The target was a transposase IS200-like domain-containing protein from Candidatus Roizmanbacteria, or possibly one domain of it. Its site spanned several strands, nearby loops and a helical face, mixing aromatic and basic side chains. The binder was a 63-residue minibinder. All structures and binding effects here were computed, and no design was made or assayed.

Target sequence: MPTRKDIFINCREFHIFDRTLEDHDIFNDLKIWEMFLGAVKYYSYYIKVSFSDYRRMKENDRHVIVKHEMIKANKLVDIEYHMGMPNHYHFILKQLQDNGVIHCMSRALNSITRYYNRRHKRKGPIFLPQFRSVAILSAEQLVRTSGYIHLNPWKSGLVSSLQGLINYPTSSLGIYVGVKGSTWLRTEPVMRHFHYSGIEYKKYLIGKGISE

Starting binder: RVFDVTNPEDLEEAADEMVEIFLGDKVTFTAPSGETYKLPAGSKKVSPEQKQAFKEHVKKLLT

Structure prediction before any mutation:
Amino acid sequence: MPTRKDIFINCREFHIFDRTLEDHDIFNDLKIWEMFLGAVKYYSYYIKVSFSDYRRMKENDRHVIVKHEMIKANKLVDIEYHMGMPNHYHFILKQLQDNGVIHCMSRALNSITRYYNRRHKRKGPIFLPQFRSVAILSAEQLVRTSGYIHLNPWKSGLVSSLQGLINYPTSSLGIYVGVKGSTWLRTEPVMRHFHYSGIEYKKYLIGKGISE
Amino acid sequence: RVFDVTNPEDLEEAADEMVEIFLGDKVTFTAPSGETYKLPAGSKKVSPEQKQAFKEHVKKLLT
């Protein structure tokens, strides 16, 4: 049997990350990022119908899937965080059911790989063979990790201000600070430490050196 | 593979993996000394000393 450190554990958060082969900047195309995030959201539920088949359904048939399949009993992971840098991605996922992280990410990665390859008339993998994961073991680690990654576009020189960071199109930061709403992103594990105040969270980020 | 950063070997491996991911892009960070580092994009363009300084920064992030 695998050791405890080799297994994803239910009710625990994991920082999931990987990069593209040859450092291709695939997420500069926002359609690719939106498709990938859409796949991760879709496969955060255990659903047998593929994401591509779901997307081709008529609206009424999609509503049937939503009503009967996108339910709490089928939820494999909660998504707490996302960021798409040009050649790598980050998620924070909380596993809710056995093998939930692996099932969600494996199906989502297969989905975006097929979509990207068809769109660009290529074959083969686009990511390194195995995504990386770090168990998040404390609230302090969760806050530090999520905050650091929210700052990545600024630390990489892609944006120069907090407003630019909030508007970064692949980032969950806009939801954290309250500029956007969300029915699916679970910000509460981080935001409870900021009294659910976007203003307090922005002050935390400014304290890390970014300017208004 | 799932890293558990309370295990020292896992901490070292997780930090190495995160360093390589982050160094695909430019990185700016502040060391405990107060020094600000601005590292170029590309892990091969970063000196071993600069990479080690960044690794120590990442390990503090993880713990």
């Amino acid at each position: 049997m695998p050791t405890r450190k080799d297994i994803f554990i239910n009710c625990r958060e994991f920082h999931i990350f990987d990069r593209t082969l040859e450092d291709h900047d695939i997420f500069n195309d926002l359609k690719i990022w939106e498709m990938f995030l859409g796949a991760v959201k879709y496969y955060s539920y255990y659903i047998k119908v593929s994401f591509s088949d779901y997307r081709r359904m008529k609206e009424n048939d999609r509503h049937v899937i939503v009503k009967h399949e996108m339910i709490k009993a089928n939820k494999l992971v909660d998504i707490e965080y996302h960021m798409g840098m040009p050649n790598h991605y980050h998620f924070i996922l909380k596993q809710l059911q056995d093998n939930g992280v692996i099932h969600c990410m494996s199906r989502a990665l297969n989905s975006i790989t097929r979509y990207y390859n068809r769109r660009h008339k290529r074959k083969g993998p686009i990511f390194l063979p195995q995504f990386r994961s770090v168990a998040i073991l404390s609230a302090e680690q969760l806050v530090r990790t999520s905050g650091y990654i929210h700052l990545n576009p600024w630390k990489s020189g892609l944006v120069s201000s907090l407003q630019g960071l909030i508007n970064y199109p692949t980032s969950s930061l806009g939801i954290y600070v309250g500029v956007k709403g969300s029915t699916w992103l679970r910000t509460e594990p981080v935001m409870r430490h900021f009294h659910y105040s976007g203003i307090e969270y922005k002050k935390y980020l400014i304290g890390k050196g970014i300017s208004e | 593979r799932v890293f558990d950063v309370t295990n020292p070997e896992d901490l070292e491996e997780a930090a190495d993996e995160m360093v390589e991911i982050f160094l695909g892009d430019k990185v700016t960070f502040t060391a405990p000394s107060g020094e600000t580092y601005k590292l170029p994009a590309g892990s091969k363009k970063v000196s071993p000393e600069q990479k080690q300084a960044f690794k120590e920064h990442v390990k503090k992030l993880l713990t």

Each mutant was built on, and compared with, the best design so far, called the template.

## Mutant 1: R1M/K26D

Binder loop residues Arg1 and Lys26 made backbone hydrogen bonds to target Ser133 and Ser156, respectively. The replacements were predicted to be tolerated, with no clear gain, and the template stayed. Both bonds persisted, probably because they did not need the original side chains.

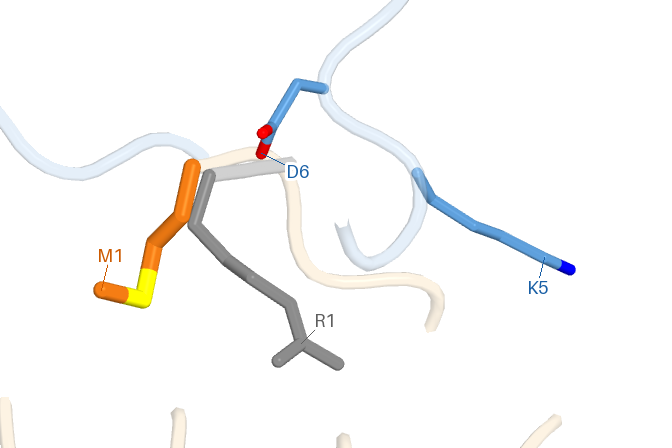
R1M near target Lys5 and Asp6, with the old side chain gray, the new one orange and target residues blue. Throughout, dashed lines are the polar contacts of just the one model drawn; only those that persist from model to model count as bonds in the text.

## Mutant 2: F22I/T28E/K60D

Phe22, in the binder's first helix, lay against target His90 and Tyr148. Strand residue Thr28 paired backbones with target Lys155, and Lys60, in the second helix, grazed target Arg144. The mutant ranked far worse. It could not be placed reliably on the target, so no contacts explained the loss.

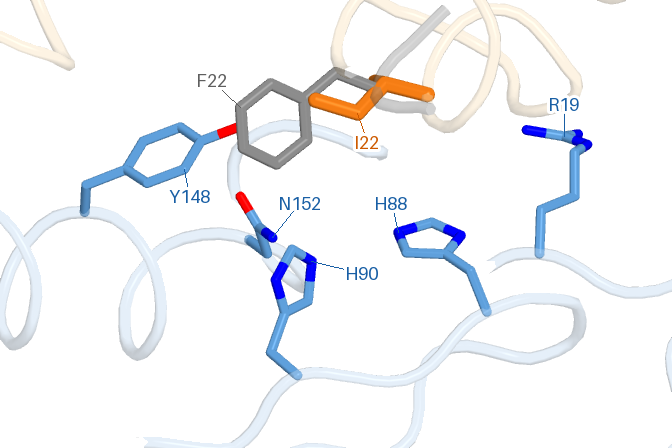
F22I among target His88, His90, Tyr148 and Asn152.

## Mutant 3: L61M

Binder Leu61, late in the second helix, rested on target Arg144 and Tyr148, with a backbone hydrogen bond to the former. Methionine was expected to enhance affinity and entered the template. Met61 left Arg144 and lay along target Thr145, Tyr148 and Ile149. Its flexible, unbranched chain probably fitted this helical surface better.

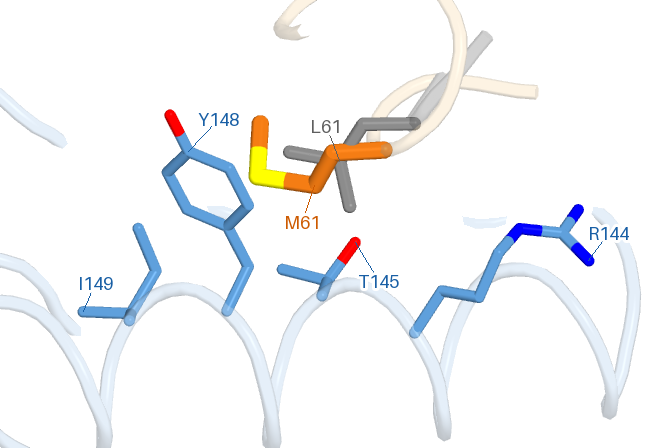
L61M beside target Arg144, Thr145, Tyr148 and Ile149.

## Mutant 4: V2I/L62D

Binder Val2 nestled against target Asp6, Ile7, Phe8 and Phe14, while Leu62, in the second helix, touched target Val134. The pair was predicted to diminish binding sharply. No dependable bound arrangement emerged. Crowding at position 2 or a charge against Val134 were possible causes, neither examined alone.

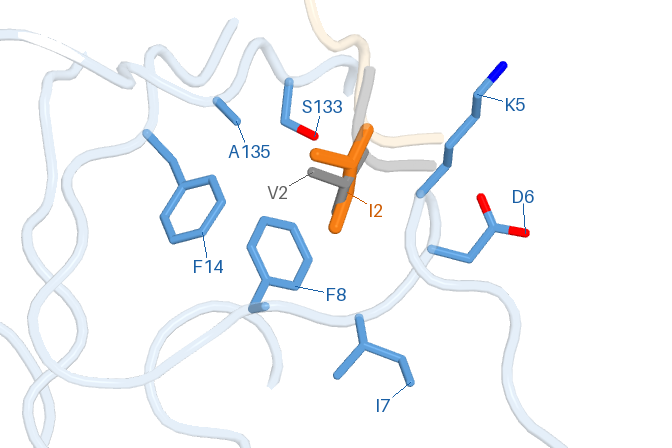
V2I with target Asp6, Ile7, Phe8 and Phe14.

## Mutant 5: V2H/T28E/T63Q

Binder Val2 also paired backbones with target Lys5, as Thr28 did with target Lys155, and the backbone of terminal Thr63 bonded to target Arg144. This combination was expected to reduce affinity greatly. His2 hydrogen-bonded to target Ser133 but lost Lys5, Asp6 and Phe8. Glu28 had no stable partner, whereas Gln63 kept its bond. The damage therefore probably arose at position 2, position 28 or both.

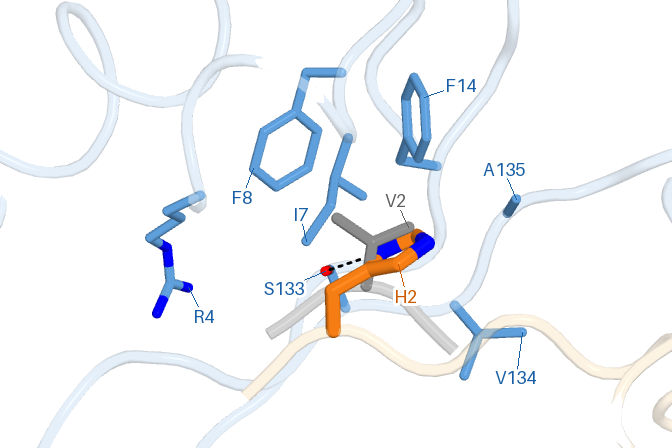
V2H near target Ile7, Phe14, Ser133 and Ala135.

## Mutant 6: E17Y

Glu17, in the binder's first helix, formed a salt bridge with target Arg132. Tyrosine ranked worse. It leaned on target Phe17, Leu128 and Arg132 and hydrogen-bonded to Asp18, but these contacts apparently did not repay the lost charge pairing.

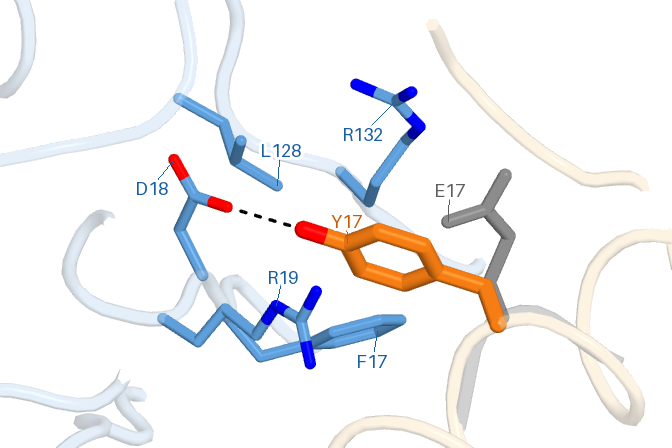
E17Y with target Phe17, Asp18, Leu128 and Arg132.

## Mutant 7: I21L/D25N

Binder Ile21, in the first helix, sat against target Phe17, Asp18, Arg19 and His88. Binder loop residue Asp25 lay near the target's own Asp25. The replacements were predicted to boost binding, and both were kept. Leu21 retained its neighbours and added a backbone hydrogen bond to target His88, while Asn25 bonded to target Asn87. Relief of charge repulsion plausibly helped, though the two contributions could not be separated.

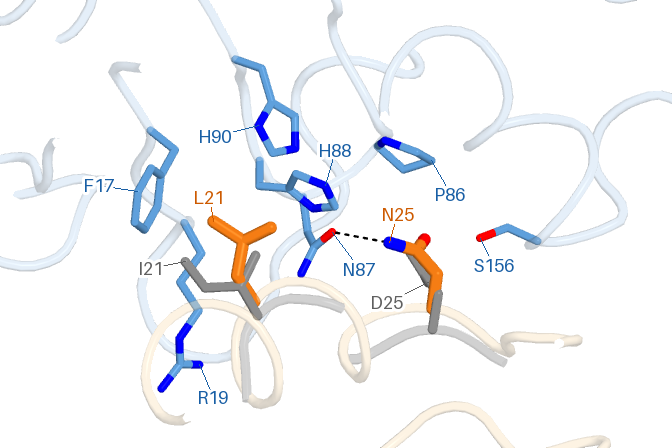
I21L/D25N with target Phe17, Arg19, Asn87 and His88.

## Mutant 8: R1G/F22E/P32S

Binder Arg1 bonded to target Ser133 but lay beside the like-charged Lys5. Binder Phe22 contacted target His90, Tyr148 and Ile149, and loop residue Pro32 had no lasting contact. The set was predicted to be advantageous and became the template. Glu22 hydrogen-bonded to target Tyr148 and formed a salt bridge with Lys155. Gly1 only skimmed the target, and Ser32 remained unengaged. The new charge pair and the removed repulsion may both have contributed.

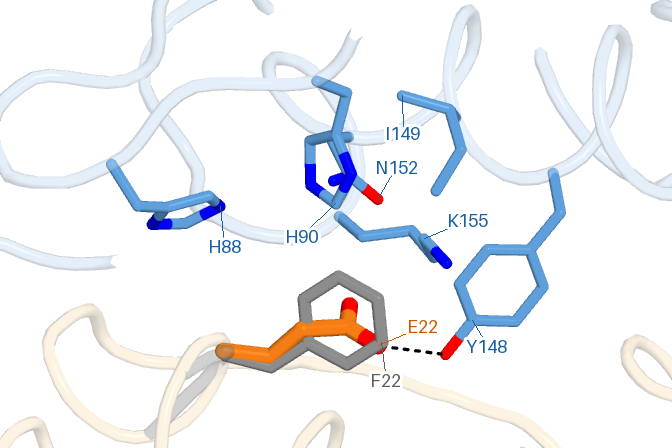
F22E among target His90, Tyr148, Ile149 and Lys155.

## Mutant 9: H57D

His57, in the binder's second helix, rested against target Tyr148. Aspartate was predicted to be severely damaging. It scarcely reached Tyr148, and binder Glu22 lost its salt bridge to target Lys155. The short acid probably both removed ring packing and disturbed the neighbouring charge pair.

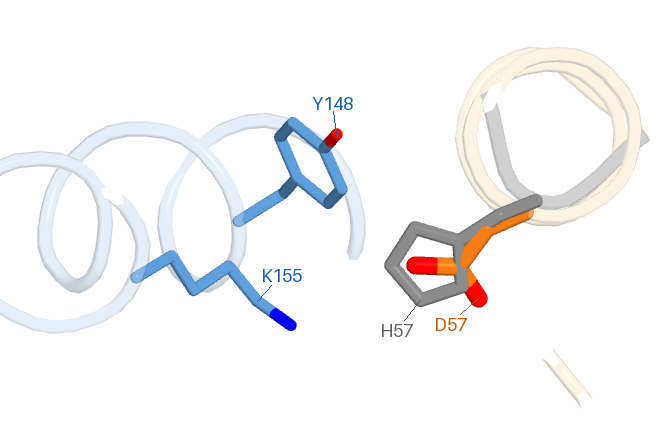
H57D beside target Tyr148 and Lys155.

## Mutant 10: M61Q

Binder Met61 now touched target Thr145 and Tyr148. Glutamine ranked about the same and was not adopted. Gln61 kept only the Tyr148 contact, suggesting that an unbranched chain reaching this ring mattered more than hydrophobicity.

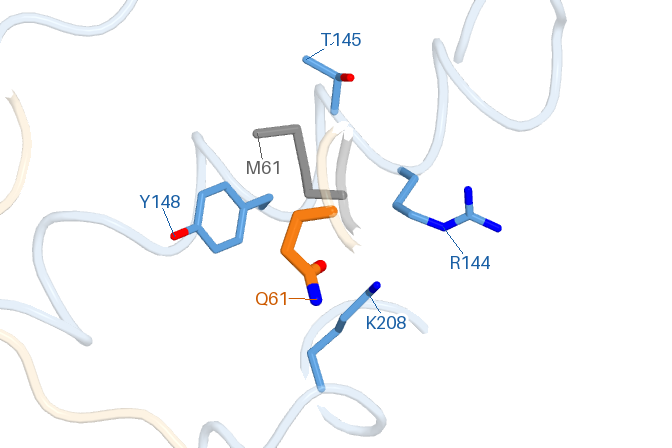
M61Q with target Arg144, Thr145 and Tyr148.

## Mutant 11: E22K

Binder Glu22 engaged target Tyr148 and Lys155. Reversing its charge was expected to reduce affinity drastically. No reliable complex was obtained, but repulsion from Lys155 in place of a salt bridge was a likely cause.

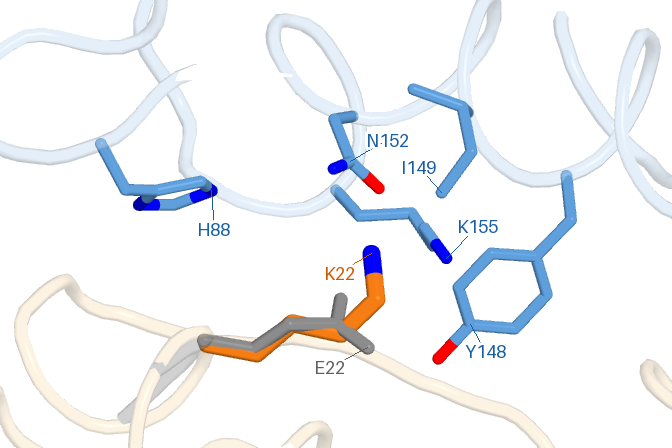
E22K, laid onto the template's pose, near target Tyr148, Asn152 and Lys155.

## Mutant 12: L21E/V27Y/M61Q

Binder Leu21 occupied the patch around target Phe17 and His88, strand residue Val27 brushed target Lys155 and Ser156, and Met61 met target Thr145 and Tyr148. The mutant ranked far worse. Glu21 brought negative charge close to target Asp18, Tyr27 settled against target Lys155, and binder Glu22 lost its salt bridge. Since M61Q alone had been tolerated, suspicion fell on the other two replacements.

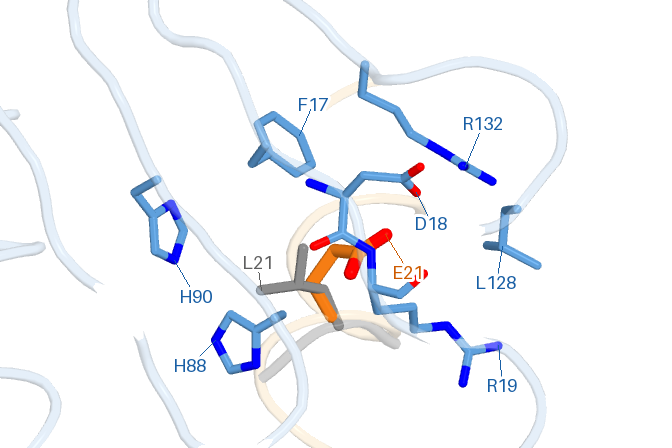
L21E among target Phe17, Asp18, Arg19 and His88.

## Mutant 13: K26N/M61L

Binder Lys26 lay against target Ser156, and Met61 against target Thr145 and Tyr148. Replacing both was predicted to diminish binding. Asn26 kept only its backbone bond, and Leu61 traded target Thr145 for Arg144. This agreed with the earlier preference for methionine over leucine, although K26N may have shared the cost.

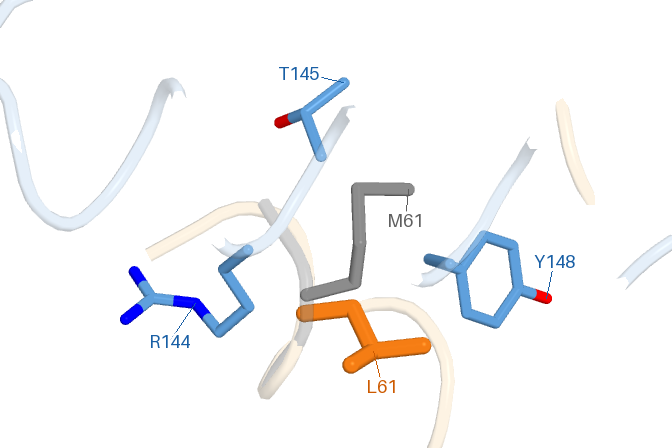
M61L beside target Arg144, Thr145 and Tyr148.

## Mutant 14: L21E/K60R

Binder Leu21 and Lys60 made backbone hydrogen bonds to target His88 and Arg144, respectively. The pair was predicted to be damaging. Both bonds disappeared, although Glu21 gained one to target His90. As in the previous L21E mutant, binder Met18 lost contact with that histidine, hinting that an acid at position 21 unsettled local packing.

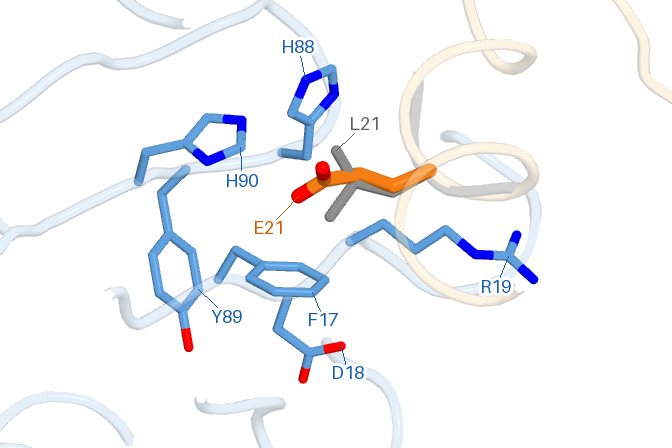
L21E with target Phe17, Arg19, His88 and His90.

## Mutant 15: K26L/F54W/L62I

Binder Lys26 held target Ser156, second-helix Phe54 grazed target Tyr148, and Leu62 contacted target Val134. The mutant ranked far worse. Leu26 lost the Ser156 bond, Trp54 remained peripheral, and Ile62 no longer rested on Val134. Binder Thr28 also lost its backbone pairing with target Lys155, so several losses probably added up.

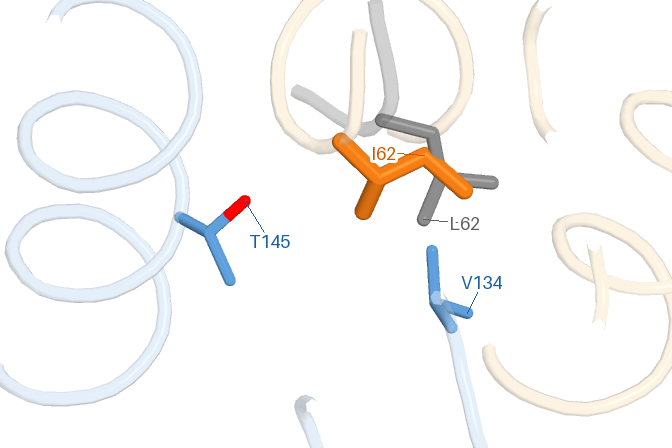
L62I near target Val134 and Thr145.

## The resulting design

Mutant 8 was the best overall. It carried R1G/I21L/F22E/D25N/P32S/L61M and ranked far better than the start, with a confidently predicted interface.

Final binder: GVFDVTNPEDLEEAADEMVELELGNKVTFTASSGETYKLPAGSKKVSPEQKQAFKEHVKKMLT

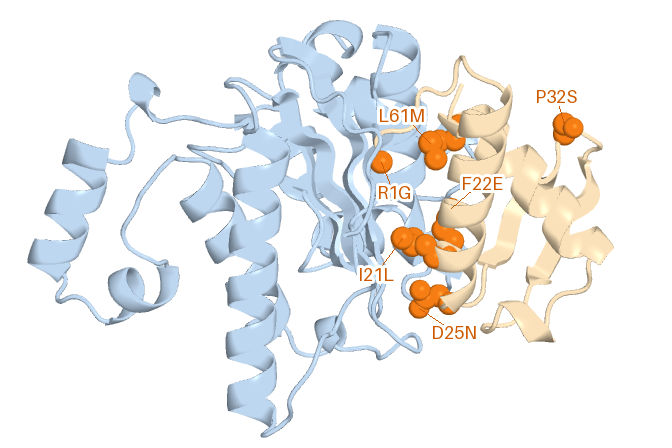
The final complex, with the target pale blue, the binder pale orange and side chains differing from the start as orange spheres.

The predictions favored surrounding target Tyr148 with binder His57, an unbranched methionine or glutamine at 61, and Glu22, which also paired with target Lys155. On the strands, they favored binder Glu17 opposite target Arg132 and leucine at 21 against target Phe17 and His88, introduced together with a neutral Asn25. Binder Val2, Phe3, Met18 and Leu62 supplied hydrophobic packing, and positions 3, 26 and 28 supplied backbone hydrogen bonds, though none of these was varied alone.

The clearest things to avoid were lysine at 22, aspartate at 57 and tyrosine at 17. Glutamate at 21 or 28 and replacements of Val2 or Leu62 were also disfavored, but were seen only in combinations. Overall, the predictions favored matched charges and preserved packing over added bulk.